The target is a DUF4258 domain-containing protein from an unclassified Methylobacterium, possibly a single domain of it: MRITDGTHALDNLADRALERVWIERTVTEPEVAEPDPKHPERIRAYRSVPERDGRILRVVSVPTEGGVHIITAFLDRSRRRPREVAV

The starting binder is a nanobody, numbered sequentially rather than by an antibody scheme: QVQLVESGGGLVQAGGSLRLSCAASGSDFSILLMGWYRQAPGKQRELVAVITRSGSTKYADSVEGRSTISSDNAKNTVYLQLSSLKPEDTAVYYCNAFLFRRGRRPRLEAYWGQGTQVTVSS

The two are predicted to dock like this:
């Protein structure tokens, strides 16, 4: 699955204390995924980041012909671990 | 393996209507959302409409008021009703699904159909 991003979506990762590998891992192997409530064409993917003490990374994406396009990513201050979801 | 199978395309006169359908088949997946994109020659693939499992929808401005997306969740099937068709609606229409694959390594995946041609003549 190919992962692409917009001009600004992944700018300044170092300043935000984020790593691209965390974002790619979150999109590919999320612990939770759901449609974005405000933009139903987008998927929110969530995964804990062991490198950041288990804080939750949220990545929002849309489908592309060869994979997904990343819209935004950030550490979600309102969550510290994935919610338990029956699957 | 998951497959998306589209149907319903064809040639139609301007002002006419078509109904596209797309069924997802396979095992060990949960669909998060399905939708339709289209691609005219020389252009990028663009959103037409999307629907979530809960029934939330979004439409592109270009088809505002002229399209309706619906789903049969029990059949993993999505439908797109296009009406008041214009020559600029001519494109290949692709079904898309975001889904969560179950198995030894669960994954978020995006799947596409083979596309169905819609041609609107004046």
């Amino acid at each position: 699955m190919r992962i692409t991003d917009g001009t600004h979506a992944l700018d300044n990762l170092a300043d935000r204390a984020l790593e691209r590998v965390w974002i790619e891992r979150t999109v590919t192997e999320p612990e939770v995924a759901e449609p974005d409530p405000k933009h139903p064409e987008r998927i929110r993917a969530y995964r804990s980041v062991p490198e950041r003490d288990g804080r939750i990374l949220r990545v929002v994406s849309v489908p592309t012909e060869g994979g997904v396009h990343i819209i935004t990513a950030f550490l979600d201050r309102s969550r510290r671990r994935p919610r338990e979801v029956a699957v | 393996q998951v497959q998306l199978v589209e149907s319903g395309g064809g040639l139609v006169q301007a002002g006419g209507s078509l109904r596209l359908s797309c069924a997802a088949s396979g095992s060990d997946f949960s669909i998060l959302l399905m939708g339709w994109y289209r691609q005219a020659p020389g252009k990028q693939r663009e959103l037409v409409a999307v629907i979530t499992r809960s029934g939330s929808t979004k439409y592109a401005d270009s088809v505002e008021g002229r399209s309706t997306i619906s789903s049969d969740n029990a059949k993993n099937t999505v439908y797109l009703q296009l009406s008041s068709l214009k020559p600029e609606d001519t494109a290949v229409y692709y079904c898309n699904a975001f889904l969560f694959r179950r198995g030894r390594r669960p994954r978020l995946e995006a799947y596409w159909g083979q596309g169905t041609q819609v041609t609107v003549s004046s």

The site combines nonpolar target residues (P30, A33, P35, P40, I43, P63, V68) with the acidic E29, E41 and E65. All structures and outcomes here are computed, and none comes from an experiment. Each variant is built on and compared with the reference, the best design so far. Substitutions always refer to the binder.

## Variant 1

T52M, R102M and R105D sharply reduce predicted binding. In the reference, CDR2 residue T52 rests on target P35 and P40, and CDR3 residue R105 forms a salt bridge with target E29. The variant has no reliable pose. Placing aspartate near glutamate plausibly causes repulsion, although the three changes cannot be separated.

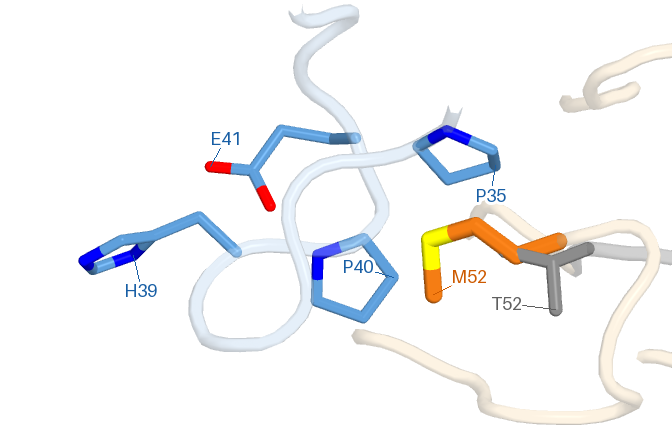
T52M, overlaid on the reference pose near target P35 and P40, with the old side chain gray, the new one orange and target residues blue. Only one of the repeated predictions is pictured each time, with dashes for its possible hydrogen bonds; the description keeps to bonds found in a majority of the models.

## Variant 2

R102D, P106I and L108F, all in CDR3, give a poorer predicted binder. F108 keeps leucine's contacts with target T28, P30 and I43, while positions 102 and 106 remain peripheral. Binder T52 and S56 lose contact with target P40, suggesting an indirect effect.

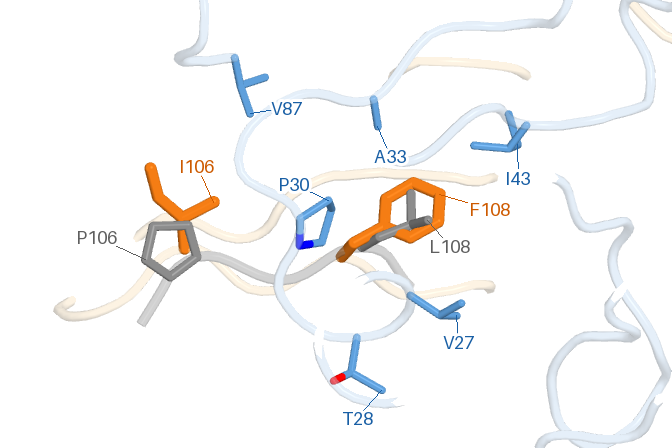
L108F and P106I with target T28, P30 and I43.

## Variant 3

With A110P alone, the modelled interface improves. This CDR3 alanine only grazes target P63 and G67, whereas proline packs against target M1, G67 and V68. Its ring probably fills spare space and may stiffen the loop, outweighing the lost salt bridge between binder K58 and target E41. This variant becomes the reference.

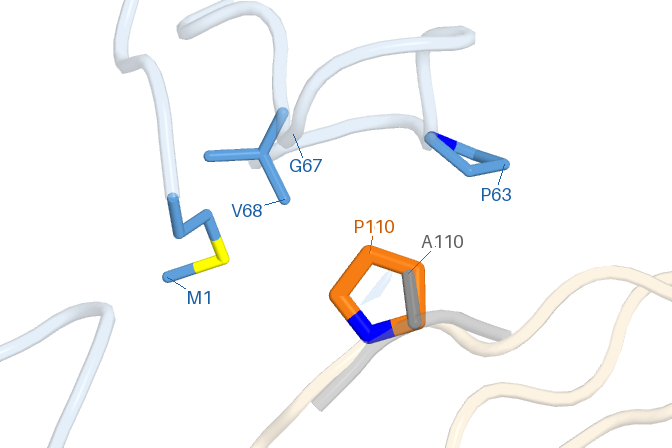
A110P with target M1, G67 and V68.

## Variant 4

L32M, T57W and L108F are expected to reduce affinity. In CDR1, M32 reaches target E34 and P35 but gives up I43, which may be the cost. W57 hardly meets the target, and F108 again merely reproduces leucine's contacts.

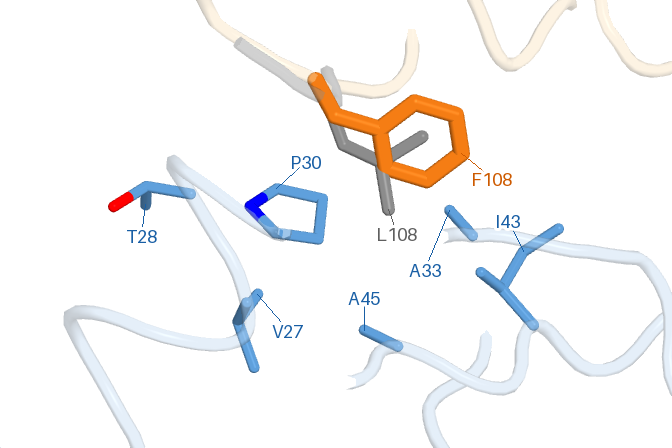
L108F with target P30, A33 and I43.

## Variant 5

Predicted binding is reduced by S30R, K58Q and R107A. In CDR2, K58 lies against target P40 and E41, but Q58 retains only P40. Removing a positive charge beside glutamate is a plausible cause, though the two peripheral substitutions may contribute.

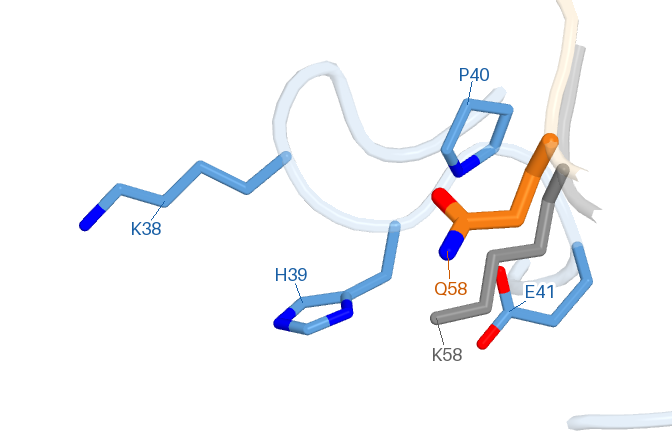
K58Q with target P40 and E41.

## Variant 6

L33R, F98K and P106G make a much poorer predicted binder, for which no dependable pose emerges. In the reference, CDR1 residue L33 touches target E41 and I43, while CDR3 residue F98 covers target I43, V62, P63 and V68. Burying lysine on that nonpolar patch would probably be costly, and glycine may loosen the loop.

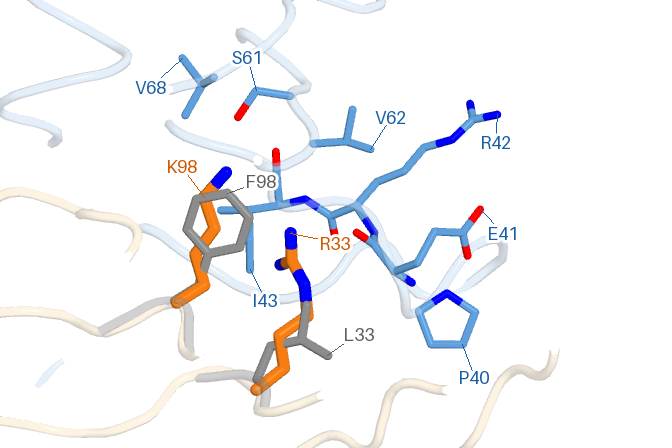
F98K and L33R, overlaid on the reference pose near target E41, I43 and V68.

## Variant 7

With K58W, F100D and P106M, the modelled interface deteriorates markedly. F100 packs on target P30, whereas D100 makes no lasting contact, and W58 keeps target E41 but loses P40. M106 gains target P30 and A33, apparently too little to compensate for the lost packing and two less favorable charge changes.

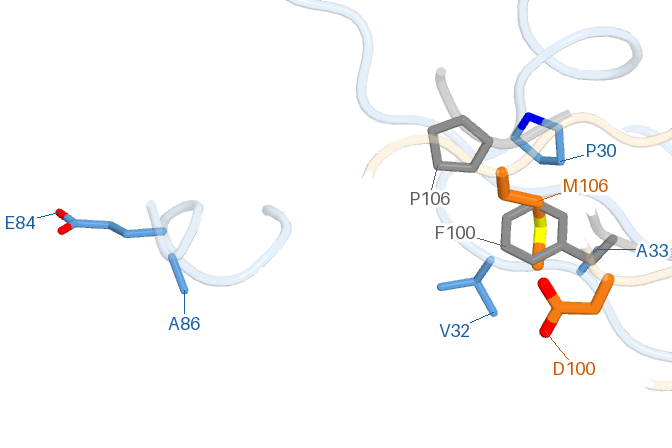
P106M and F100D with target P30 and A33.

## Variant 8

F98L by itself greatly reduces predicted binding. Leucine retains target I43 but loses V62, P63 and V68. Binder Y37 also leaves target P63, and binder L108 loses its backbone hydrogen bond to target T28. Hydrophobicity is evidently insufficient here: the shorter, branched side chain seems unable to span the patch.

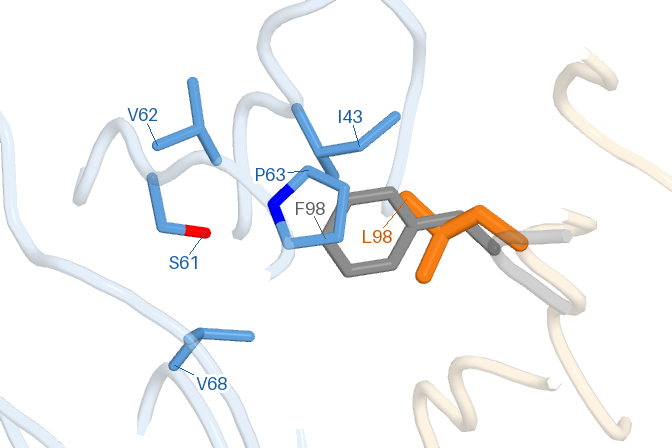
F98L with target I43, V62, P63 and V68.

## Variant 9

L32I, L33K and S56R leave predicted binding essentially unchanged. I32 adds target E34 and P35, and K33 hydrogen-bonds to the target backbone at E41. R56 trades packing on target P40 for contact with P37 and hydrogen bonds to the backbone of D36 and P37. The cost of removing water from these polar groups may cancel the gains.

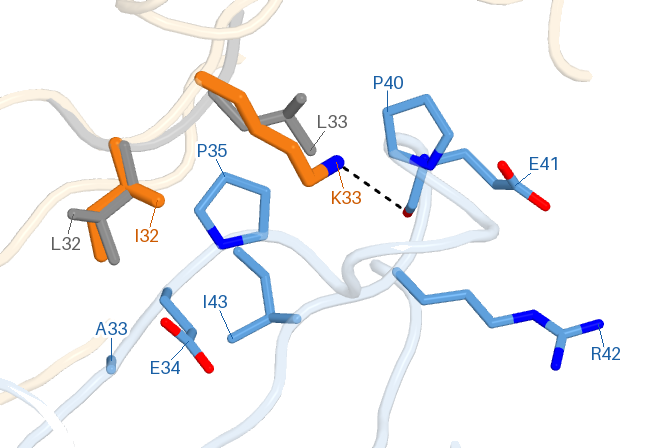
L32I and L33K with target A33, P35, E41 and I43.

## Variant 10

L33R alone makes little difference to predicted binding. Arginine exchanges leucine's packing on target E41 and I43 for hydrogen bonds to the target backbone at P40 and E41. Its tolerance here points to F98K or P106G as the likelier problem in variant 6.

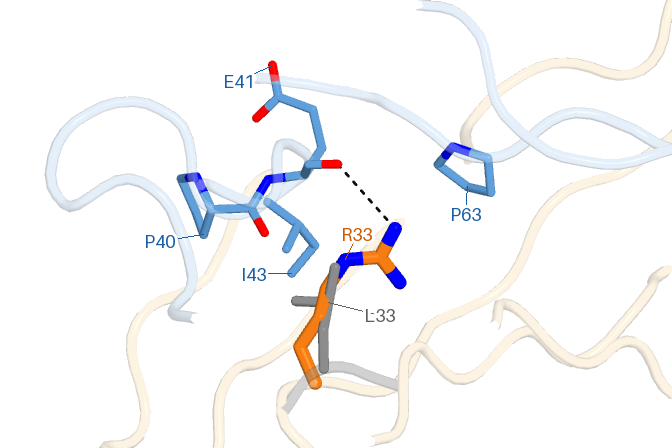
L33R with target P40, E41 and I43.

## Variant 11

F98M, F100L and R102H together are expected to enhance affinity. M98 holds target I43 and P63 but loses V62 and V68, L100 only brushes target P30, and H102 makes no stable contact. The contacts do not explain the gain. Unlike leucine at position 98, however, the long, flexible methionine still reaches target P63. All three substitutions are carried forward.

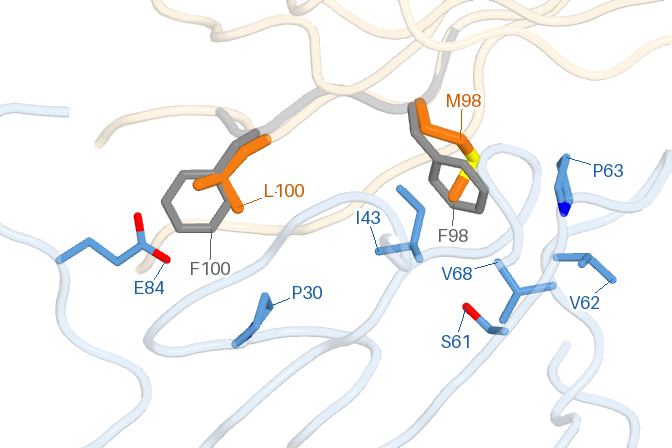
F98M and F100L with target P30, I43 and P63.

## Variant 12

On the new reference, L33R again leaves predicted binding about level. Arginine loses target I43, packs against target E41 and P63, and hydrogen-bonds to the backbone of target P40, apparently another even exchange.

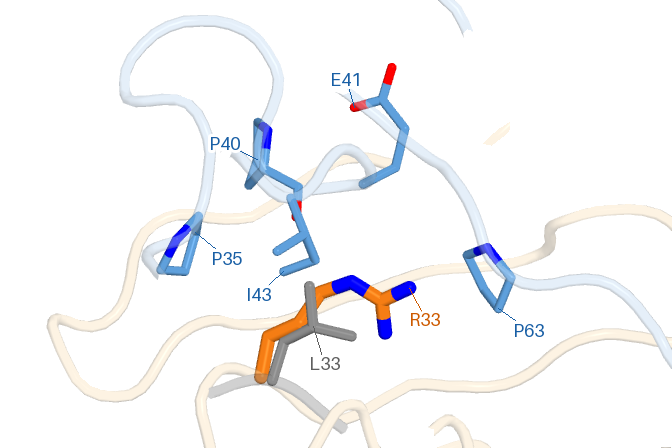
L33R with target P40, E41 and P63.

## Variant 13

L33R, S56T and P106L yield a better predicted binder. R33 now packs on target P35 and hydrogen-bonds to the target backbone at P40 and E41. T56 keeps serine's contact with target P40, and L106 remains peripheral. Binder K58 regains its salt bridge to target E41, and binder L100 gains target A33. Since L33R alone is neutral, the benefit probably requires one or both accompanying substitutions. This becomes the reference.

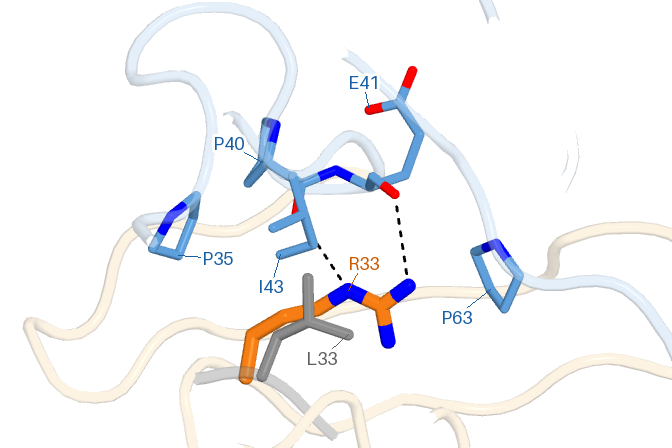
L33R with target P35, P40 and E41.

## Variant 14

V50W, L106M and E109V are expected to reduce affinity substantially. Positions 106 and 109 have only marginal contacts, but V50 in CDR2 sits against target P40 and E41. W50 keeps only E41, the pose shifts, and binder R33 loses its hydrogen bond to target P40. Tryptophan may be too bulky here, although its effect is not isolated.

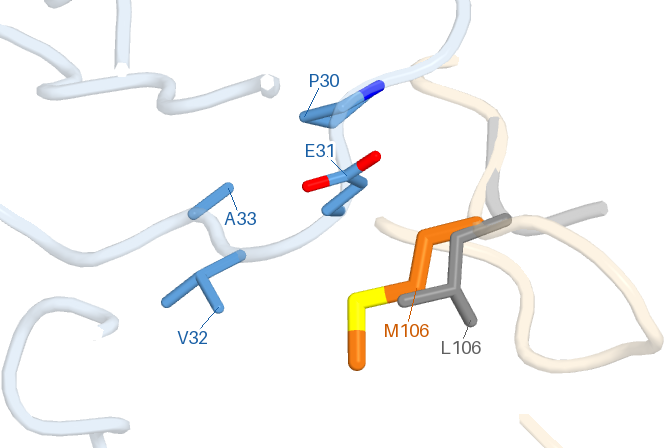
L106M with target P30, E31 and V32.

## Variant 15

After R105Y, predicted binding is about the same. Both side chains pack against target E29. R105 no longer forms its original salt bridge in this reference, so its charge appears dispensable, and the reference is retained.

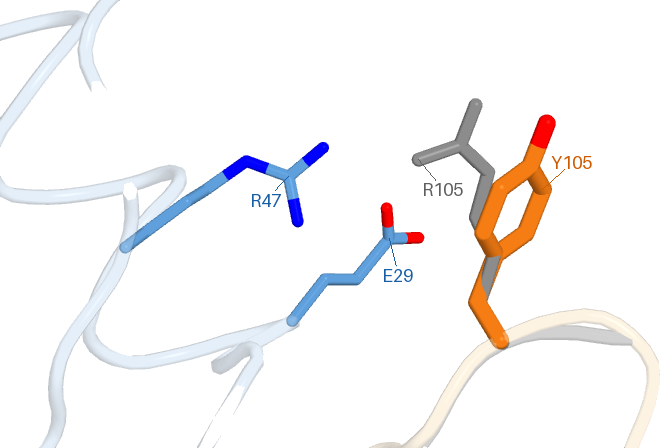
R105Y with target E29 and R47.

## Variant 16

With L32F alone, the modelled interface deteriorates sharply. Phenylalanine keeps leucine's contacts with target A33, P35 and I43 and adds E34, while binder R33 moves from target P35 to P63. The rigid ring may crowd its neighbor, so added contact need not mean a better fit.

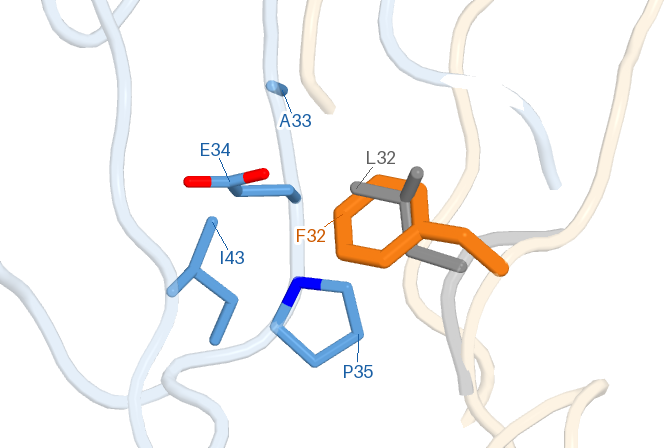
L32F with target A33, E34, P35 and I43.

## Variant 17

L100M, L108H and P110N reduce predicted binding. M100 moves from target A33 to P30, and H108 adds a hydrogen bond to the target backbone at V27. N110 replaces proline's packing on target M1, G67 and V68 with a P63 contact and hydrogen bonds to the backbone of T64 and G67. These polar gains seem not to repay the lost packing and the weakened contacts of binder R33.

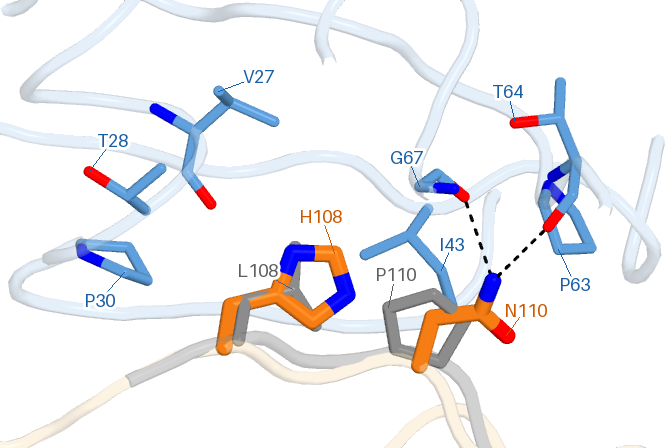
L108H and P110N with target V27, T64 and G67.

## The resulting design

Variant 13 is the best overall and a far better predicted binder than the start. It carries L33R, S56T, F98M, F100L, R102H, P106L and A110P: QVQLVESGGGLVQAGGSLRLSCAASGSDFSILRMGWYRQAPGKQRELVAVITRSGTTKYADSVEGRSTISSDNAKNTVYLQLSSLKPEDTAVYYCNAMLLRHGRRLRLEPYWGQGTQVTVSS

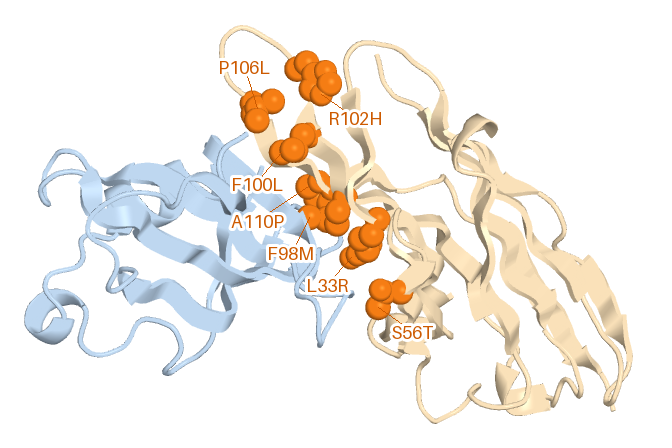
The final complex, with the target pale blue, the binder pale orange and side chains that differ from the start as orange spheres.

The predictions favor well-fitted nonpolar side chains at the center of this interface. Binder position 98 should reach both target I43 and P63, as methionine and phenylalanine do. Proline suits position 110 against target M1, G67 and V68. Leucine suits position 32, against target A33, P35 and I43, and position 108, whose backbone pairs with target T28. Binder framework residues Y37 and W112 also cover target P63, though neither is varied.

Around this center, the modelled complex pairs binder K58, R107 and R45 with target E41, E29 and E65, respectively. Position 33 accepts leucine or a long basic side chain that can hydrogen-bond to the target backbone.

The clearest substitutions to avoid are leucine at 98 and phenylalanine at 32. Combined changes also argue, less directly, against lysine at 98, tryptophan at 50, aspartate at 100 or 105, and exchanging nonpolar packing for polar contacts at 110.